The target is the sulfate transporter/antisigma-factor antagonist STAS from Magnetobacterium.

Target sequence: MLVNMERNKTMHRLTVDGEMTIVNAVELKKVFVDSLEGCSEVEVDLSRVSEFDSAGFQLLLALKLATQKQNKGFRVTAHSPSTTQALKLYNMKGEF

Starting minibinder, the first template: DLDLAEALQVATGGVKFSKKDAEEVRDELLDELSKLSRPEAYLRIGDIAAKIVEKKIGRKLSKKEEAEVLKLFMKEMGISPEQMAEESFGL

This is the structural model for those sequences.
């Protein structure tokens, strides 16, 4: 799994390439938590996510909730088939 | 409301569980979670629950089955999706 973070002024954009699963969850959590520092907005591009399980879902929801708590913008800019399917299975379609 | 054995049967597409087997799944899940830090326990509920169920039924779960198993144990434990997510961050 690779996560790239680009900083554009006060916006941080995360691009996730690979698996958002329990196997990678510790690394993904660290990057997600780090992305909250020094920004007013976080964007997440999920278009290259090849697998997405309950841990991936939990971490994505946690990031969204953390941005809300800190009065920051949050947006998922793109999905993959795996993220679309998973969010449907967890009744979270439209939340991202 | 379905009891736990019935809920597991629905979640696994019809695999039958005795009440004793269903209780063993629940008890094993809680035991495994008790060994973890609070954020790690919340993060791993789905994975651990799925692995325990897979061991009982002798096959891998589909993505749909994994989601249903997680949802039933969240209900069993009284945990909302928001609570589970926030706890997993440890914030």

All structures and binding effects here are computational predictions, with no experimental measurements behind them.

## Mutant 1

With Pro39→Ala and Lys71→Arg, the predicted interface is worse than the template's. Residue 39 only grazes target Lys29 either way, and arginine keeps the lysine's hydrogen bond to the backbone of target Leu89. Binder Leu70 loses target Tyr90 while binder Ser88 gains a bond to target Gln58, leaving no clear explanation.

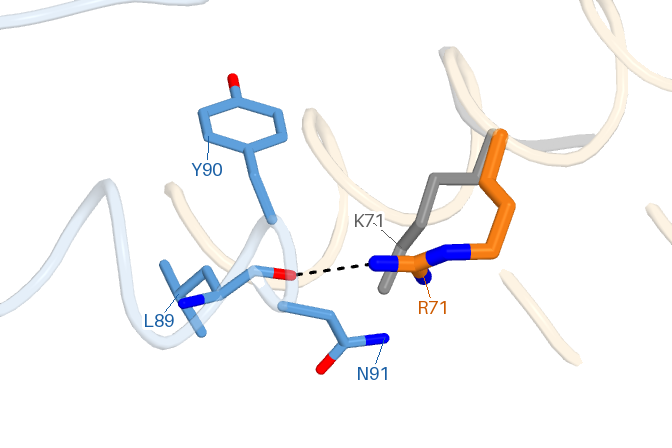
Lys71→Arg near target Leu89, Tyr90 and Asn91, with the old side chain gray, the new one orange and target residues blue. The close-ups each come from a single predicted structure, whose polar contacts are dashed; the discussion ignores those that don't recur across predictions.

## Mutant 2

Lys63→Thr and Lys64→Phe sharply worsen predicted binding. In the binder's fourth helix, Lys63 forms a salt bridge with target Glu51. The short, neutral threonine lies against target Leu89 instead, which residue 64 touches before and after. The lost charge pair is a plausible cause.

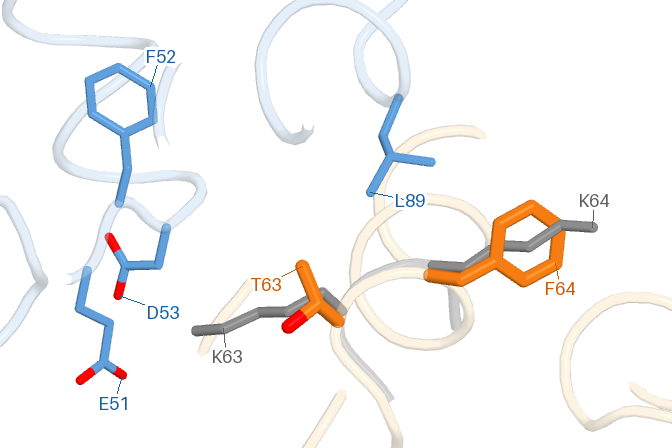
Lys63→Thr and Lys64→Phe near target Glu51 and Leu89.

## Mutant 3

Ala67→Val, Leu70→Met and Ser88→Thr likely disfavor complex formation strongly. Valine keeps target Leu89 and Tyr90, methionine adds target Ser54 and Phe57, and threonine adds target Ala62. However, the salt bridge to target Glu51 breaks, and binder Pro81 and Glu82 lose their contacts. The added bulk may shift how the binder sits.

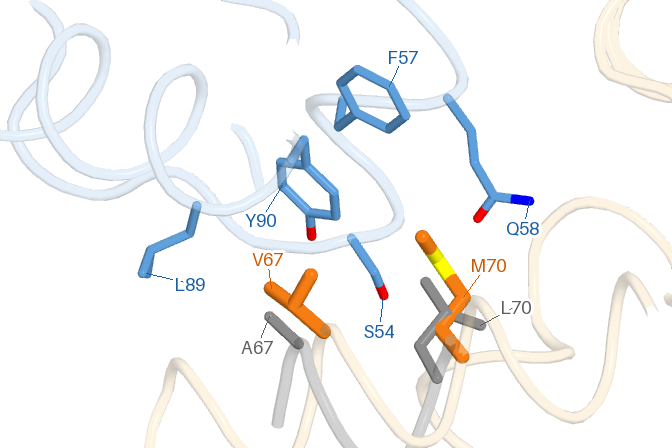
Leu70→Met and Ala67→Val near target Ser54, Phe57, Leu89 and Tyr90.

## Mutant 4

Leu43→Tyr, Ala85→Arg and Phe89→Leu are predicted to hinder binding greatly. Phe89, in the binder's fifth helix, covers a largely hydrophobic patch on the target's helices, and leucine gives up Phe32, Leu59 and Ala66 there. Arginine loses target Gln58 and Ala62, perhaps too long for the alanine's place, while tyrosine trades target Ala55 for Ile22.

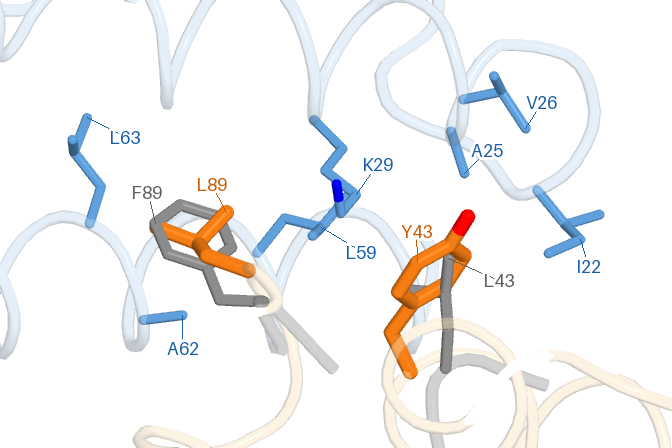
Phe89→Leu and Leu43→Tyr near target Ile22, Ala25, Lys29, Leu59 and Ala62.

## Mutant 5

With Pro39→Tyr and Tyr42→His, the modelled binder holds the target much less firmly. Tyr39 finds no steady partner, and His42, in the binder's third helix, loses the backbone hydrogen bond to target Gln58. Binder Ser88 also loses its bond to target Lys29. Since both bonds involve backbone, a shift in position may be responsible.

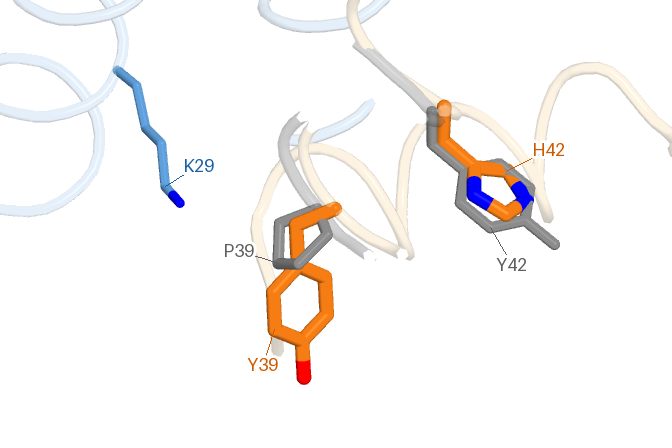
Tyr42→His and Pro39→Tyr with target Lys29.

## Mutant 6

Once Lys63→Met, Lys64→Arg and Phe89→Asn are made, the predicted interaction is severely undermined. Methionine cannot form the salt bridge with target Glu51, while arginine stays on target Leu89. The small, polar asparagine hydrogen-bonds through backbone with target Lys29 but abandons target Phe32, Val33, Leu63 and Ala66, probably a poor trade on a greasy surface.

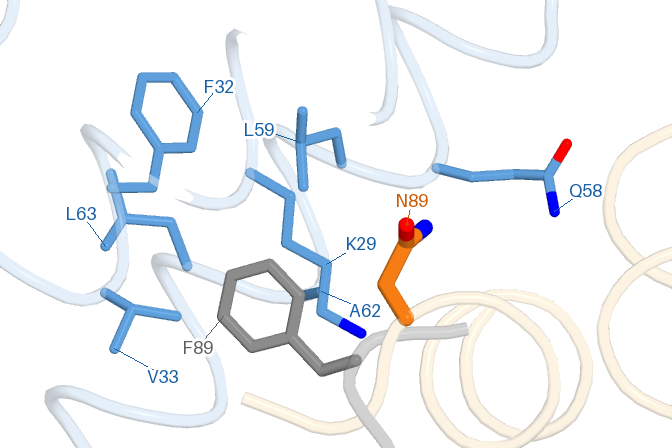
Phe89→Asn near target Lys29, Phe32, Val33, Leu59 and Leu63.

## Mutant 7

Leu70→Gln, Pro81→Phe and Glu82→Lys give a far worse predicted interface than the template's. Glutamine hydrogen-bonds to target Ser54, Gln58 and Tyr90, phenylalanine adds target Phe57 and Tyr90, and lysine stays on target Leu65. These contacts do not explain the drop, though burying a polar amide or replacing a rigid proline can be costly.

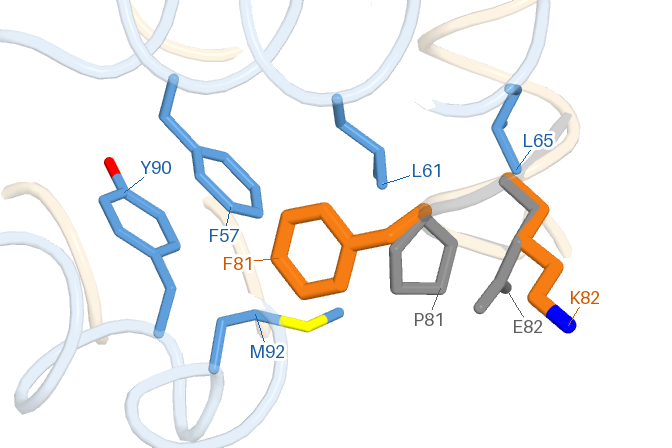
Pro81→Phe and Glu82→Lys near target Phe57, Leu65, Tyr90 and Met92.

## Mutant 8

Arg44→Val and Phe89→Leu make predicted binding much worse. Valine keeps the arginine's contact with target Ile22, but the new leucine reaches only target Lys29 and Ala62. Uncovering target Phe32, Val33 and Leu59 probably hurts, although the removed positive charge may matter too.

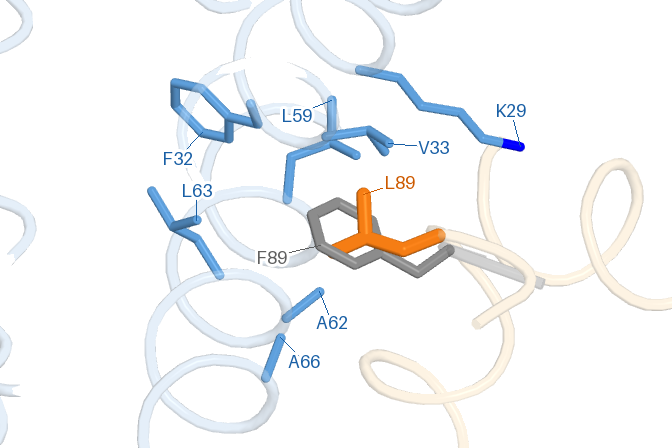
Phe89→Leu near target Lys29, Phe32, Val33, Leu59 and Ala62.

## Mutant 9

Ala67→Arg, Glu82→Arg and Phe89→Met likely weigh heavily against complex formation. The binder has no reliably predicted placement, so its new contacts are unknown. Ala67 lies against target Leu89 and Tyr90 in the template, where a long, charged arginine may not fit, but no edit can be singled out.

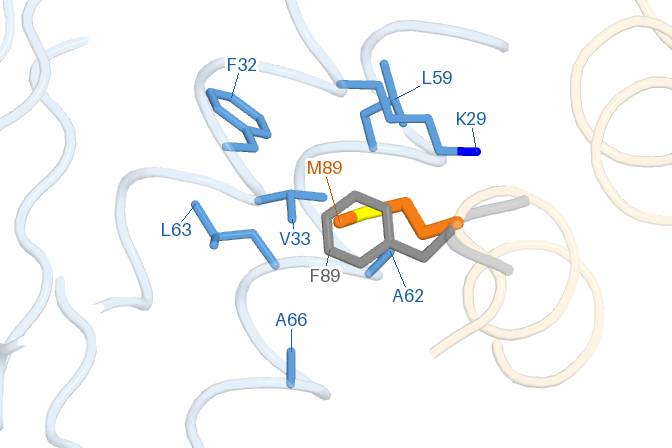
Phe89→Met with target Phe32, Val33, Leu59 and Ala62.

## Mutant 10

Leu70→Phe and Gln83→Glu are predicted to help binding. Where leucine touches only target Tyr90, the broad ring also meets target Ser54, Phe57 and Gln58, and binder Met84 gains target Phe57. Residue 83 has no steady contact in either form. Fuller packing against the target's aromatic residues is the likelier cause, though the edits are not tested apart. Both carry forward into the new template.

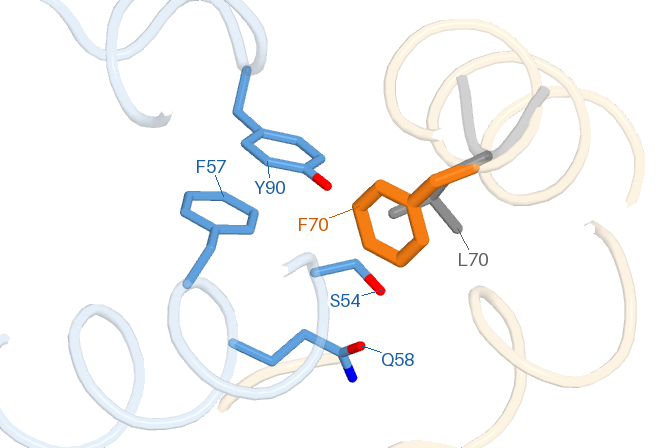
Leu70→Phe near target Ser54, Phe57, Gln58 and Tyr90.

## Mutant 11

With Asp47→Glu and Phe89→Tyr, the binder is expected to hold the target less firmly. Residue 47 stays on target Ile22. Tyrosine touches only target Lys29 and Leu59, losing the rest of the hydrophobic patch, possibly because its hydroxyl is hard to bury there.

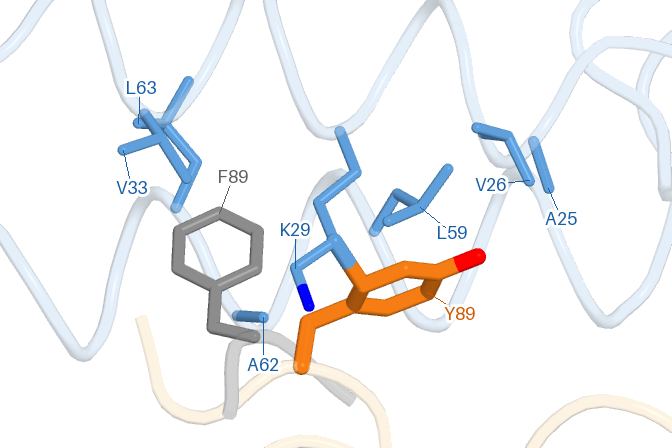
Phe89→Tyr near target Lys29, Val33, Leu59 and Ala62.

## Mutant 12

Once Phe70→Arg and Phe89→Met are made, the predicted interaction is greatly weakened. The complex is too uncertain to read contacts from. Both replaced rings pack against the target in the template, and a charge beside target Phe57 and Tyr90 may be especially unwelcome.

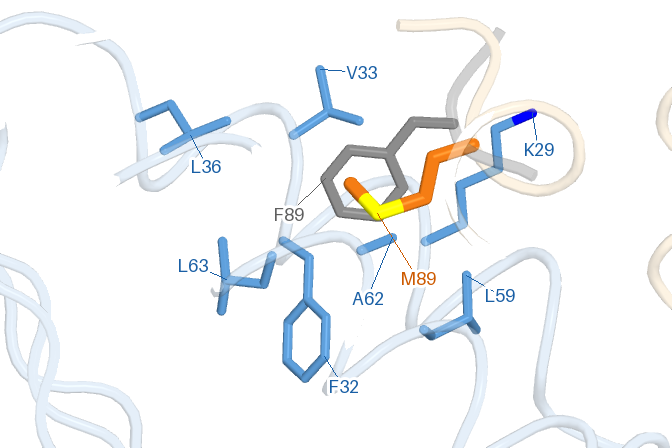
Phe89→Met with target Phe32, Val33, Leu36 and Leu59.

## Mutant 13

For Tyr42→Phe, Leu43→Phe and Asp47→Met, the predicted interface is far poorer than the template's. Residue 42 keeps its backbone bond to target Gln58, residue 43 adds target Ala25 to Leu59, and residue 47 stays on target Ile22. The contacts offer no reason why this more hydrophobic third helix fares so poorly.

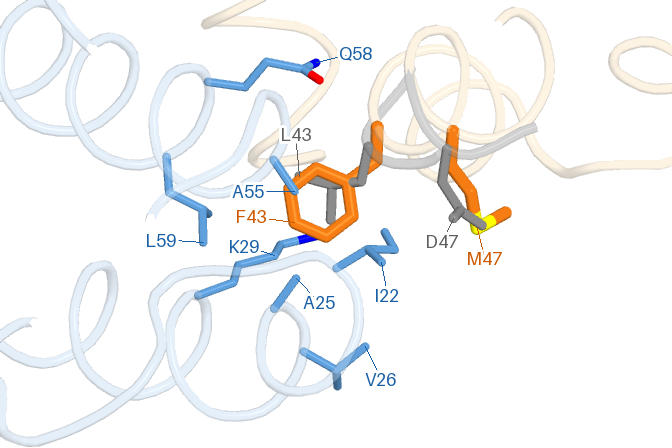
Leu43→Phe and Asp47→Met near target Ile22, Ala25 and Leu59.

## Mutant 14

Tyr42→Lys, Phe70→Leu and Lys71→Asn worsen predicted binding by a wide margin. Lys42 keeps the backbone bond to target Gln58, but Leu70 retreats to target Tyr90 alone. Asparagine, apparently too short, loses Lys71's packing on target Tyr90 and its hydrogen bonds to target Asn91 and the Leu89 backbone. Both losses in the fourth helix may contribute.

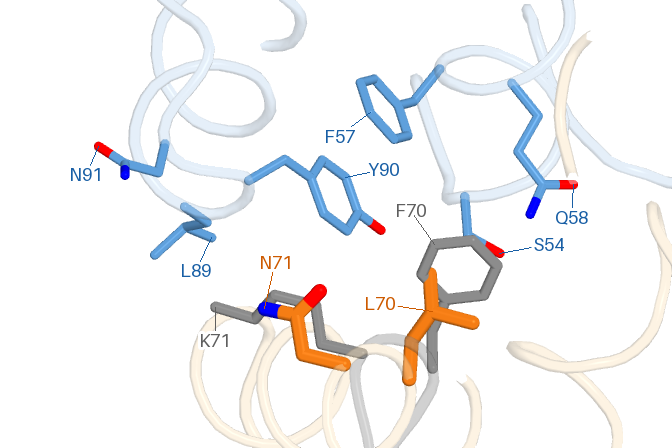
Phe70→Leu and Lys71→Asn near target Phe57, Leu89, Tyr90 and Asn91.

## Mutant 15

Tyr42→Gln, Met84→Ser and Phe89→Met likely favor complex formation. Gln42 keeps the backbone bond to target Gln58, and Ser84 trades packing on target Phe57 and Gln58 for a hydrogen bond to Gln58. The flexible, nonpolar Met89 gives up target Leu63 and Ala66 but still covers Phe32, Val33, Leu59 and Ala62.

No edit can be credited alone, but methionine is evidently tolerated here, suggesting that the accompanying arginines contribute to the losses in mutants 9 and 12. All three edits join the template.

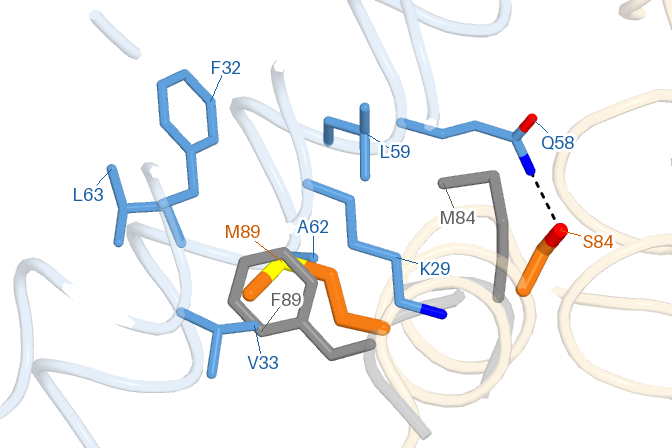
Phe89→Met and Met84→Ser near target Phe32, Val33, Gln58, Leu59 and Ala62.

## Mutant 16

Gln9→Ser and Asp47→Asn are about neutral for predicted binding, and the template stays unchanged. Residue 9 makes no steady contact, while asparagine keeps target Ile22 and adds a hydrogen bond to target Ser54. Binder Leu43 gains target Ala25 and Ala55 as binder Met89 loses target Phe32, so the changes may cancel.

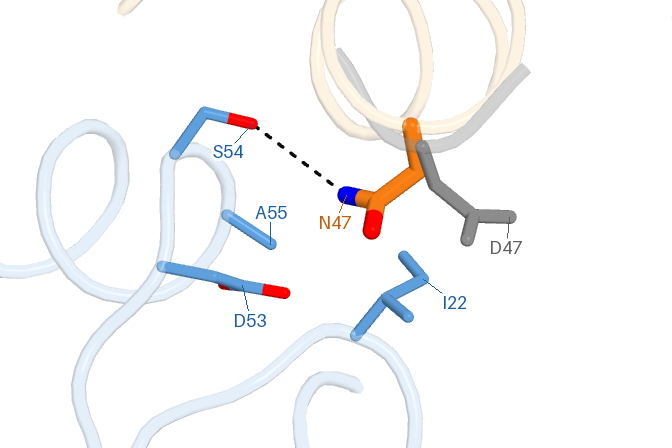
Asp47→Asn near target Ile22, Asp53 and Ser54.

## Mutant 17

With Lys63→Asp, Lys71→Glu and Ser88→Thr, the modelled binder grips the target less firmly. The charge reversals remove the salt bridge to target Glu51 and the hydrogen bonds to target Leu89 and Asn91, since carboxylates cannot act as donors the way lysine does. Threonine's added packing on target Leu59 and Ala62 apparently does not compensate.

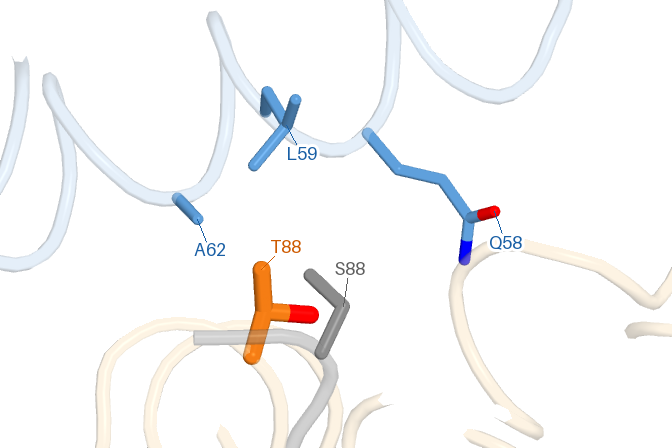
Ser88→Thr near target Gln58, Leu59 and Ala62.

## Final design

Mutant 15 is the best overall, with a confidently modelled interface and better predicted binding than the start. It carries Tyr42→Gln, Leu70→Phe, Gln83→Glu, Met84→Ser and Phe89→Met.

Final sequence: DLDLAEALQVATGGVKFSKKDAEEVRDELLDELSKLSRPEAQLRIGDIAAKIVEKKIGRKLSKKEEAEVFKLFMKEMGISPEESAEESMGL

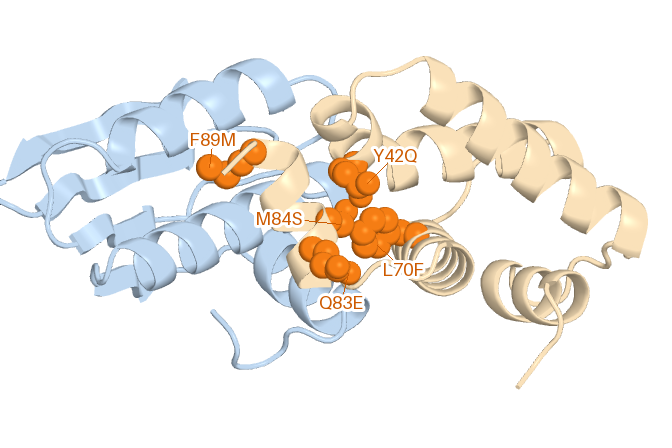
The final complex, with the target pale blue, the binder pale orange and side chains that differ from the start as orange spheres.

## What the target wants

The predictions favor nonpolar cover in two places: phenylalanine at binder position 70, against target Phe57 and Tyr90, and methionine or phenylalanine at binder position 89, over target Phe32, Val33, Leu59 and Ala62. Small alanines at binder positions 67 and 85 sit close against the target alongside them.

The favored polar contacts run from binder Lys63 to target Glu51, and from binder Lys71 to target Asn91 and the Leu89 backbone. Target Gln58 bonds with binder Ser84 and Gln42, and target Lys29 with binder Ser88, the latter two through backbone. Binder Glu86 pairs with target Lys69.

The predictions argue against losing either binder lysine, putting arginine at binder positions 67, 70 or 85, placing leucine, asparagine or tyrosine at 89, or putting an aromatic ring at 43. Extra contacts alone do not ensure better predicted binding. Because every mutant combines edits, these single-position preferences remain inferences.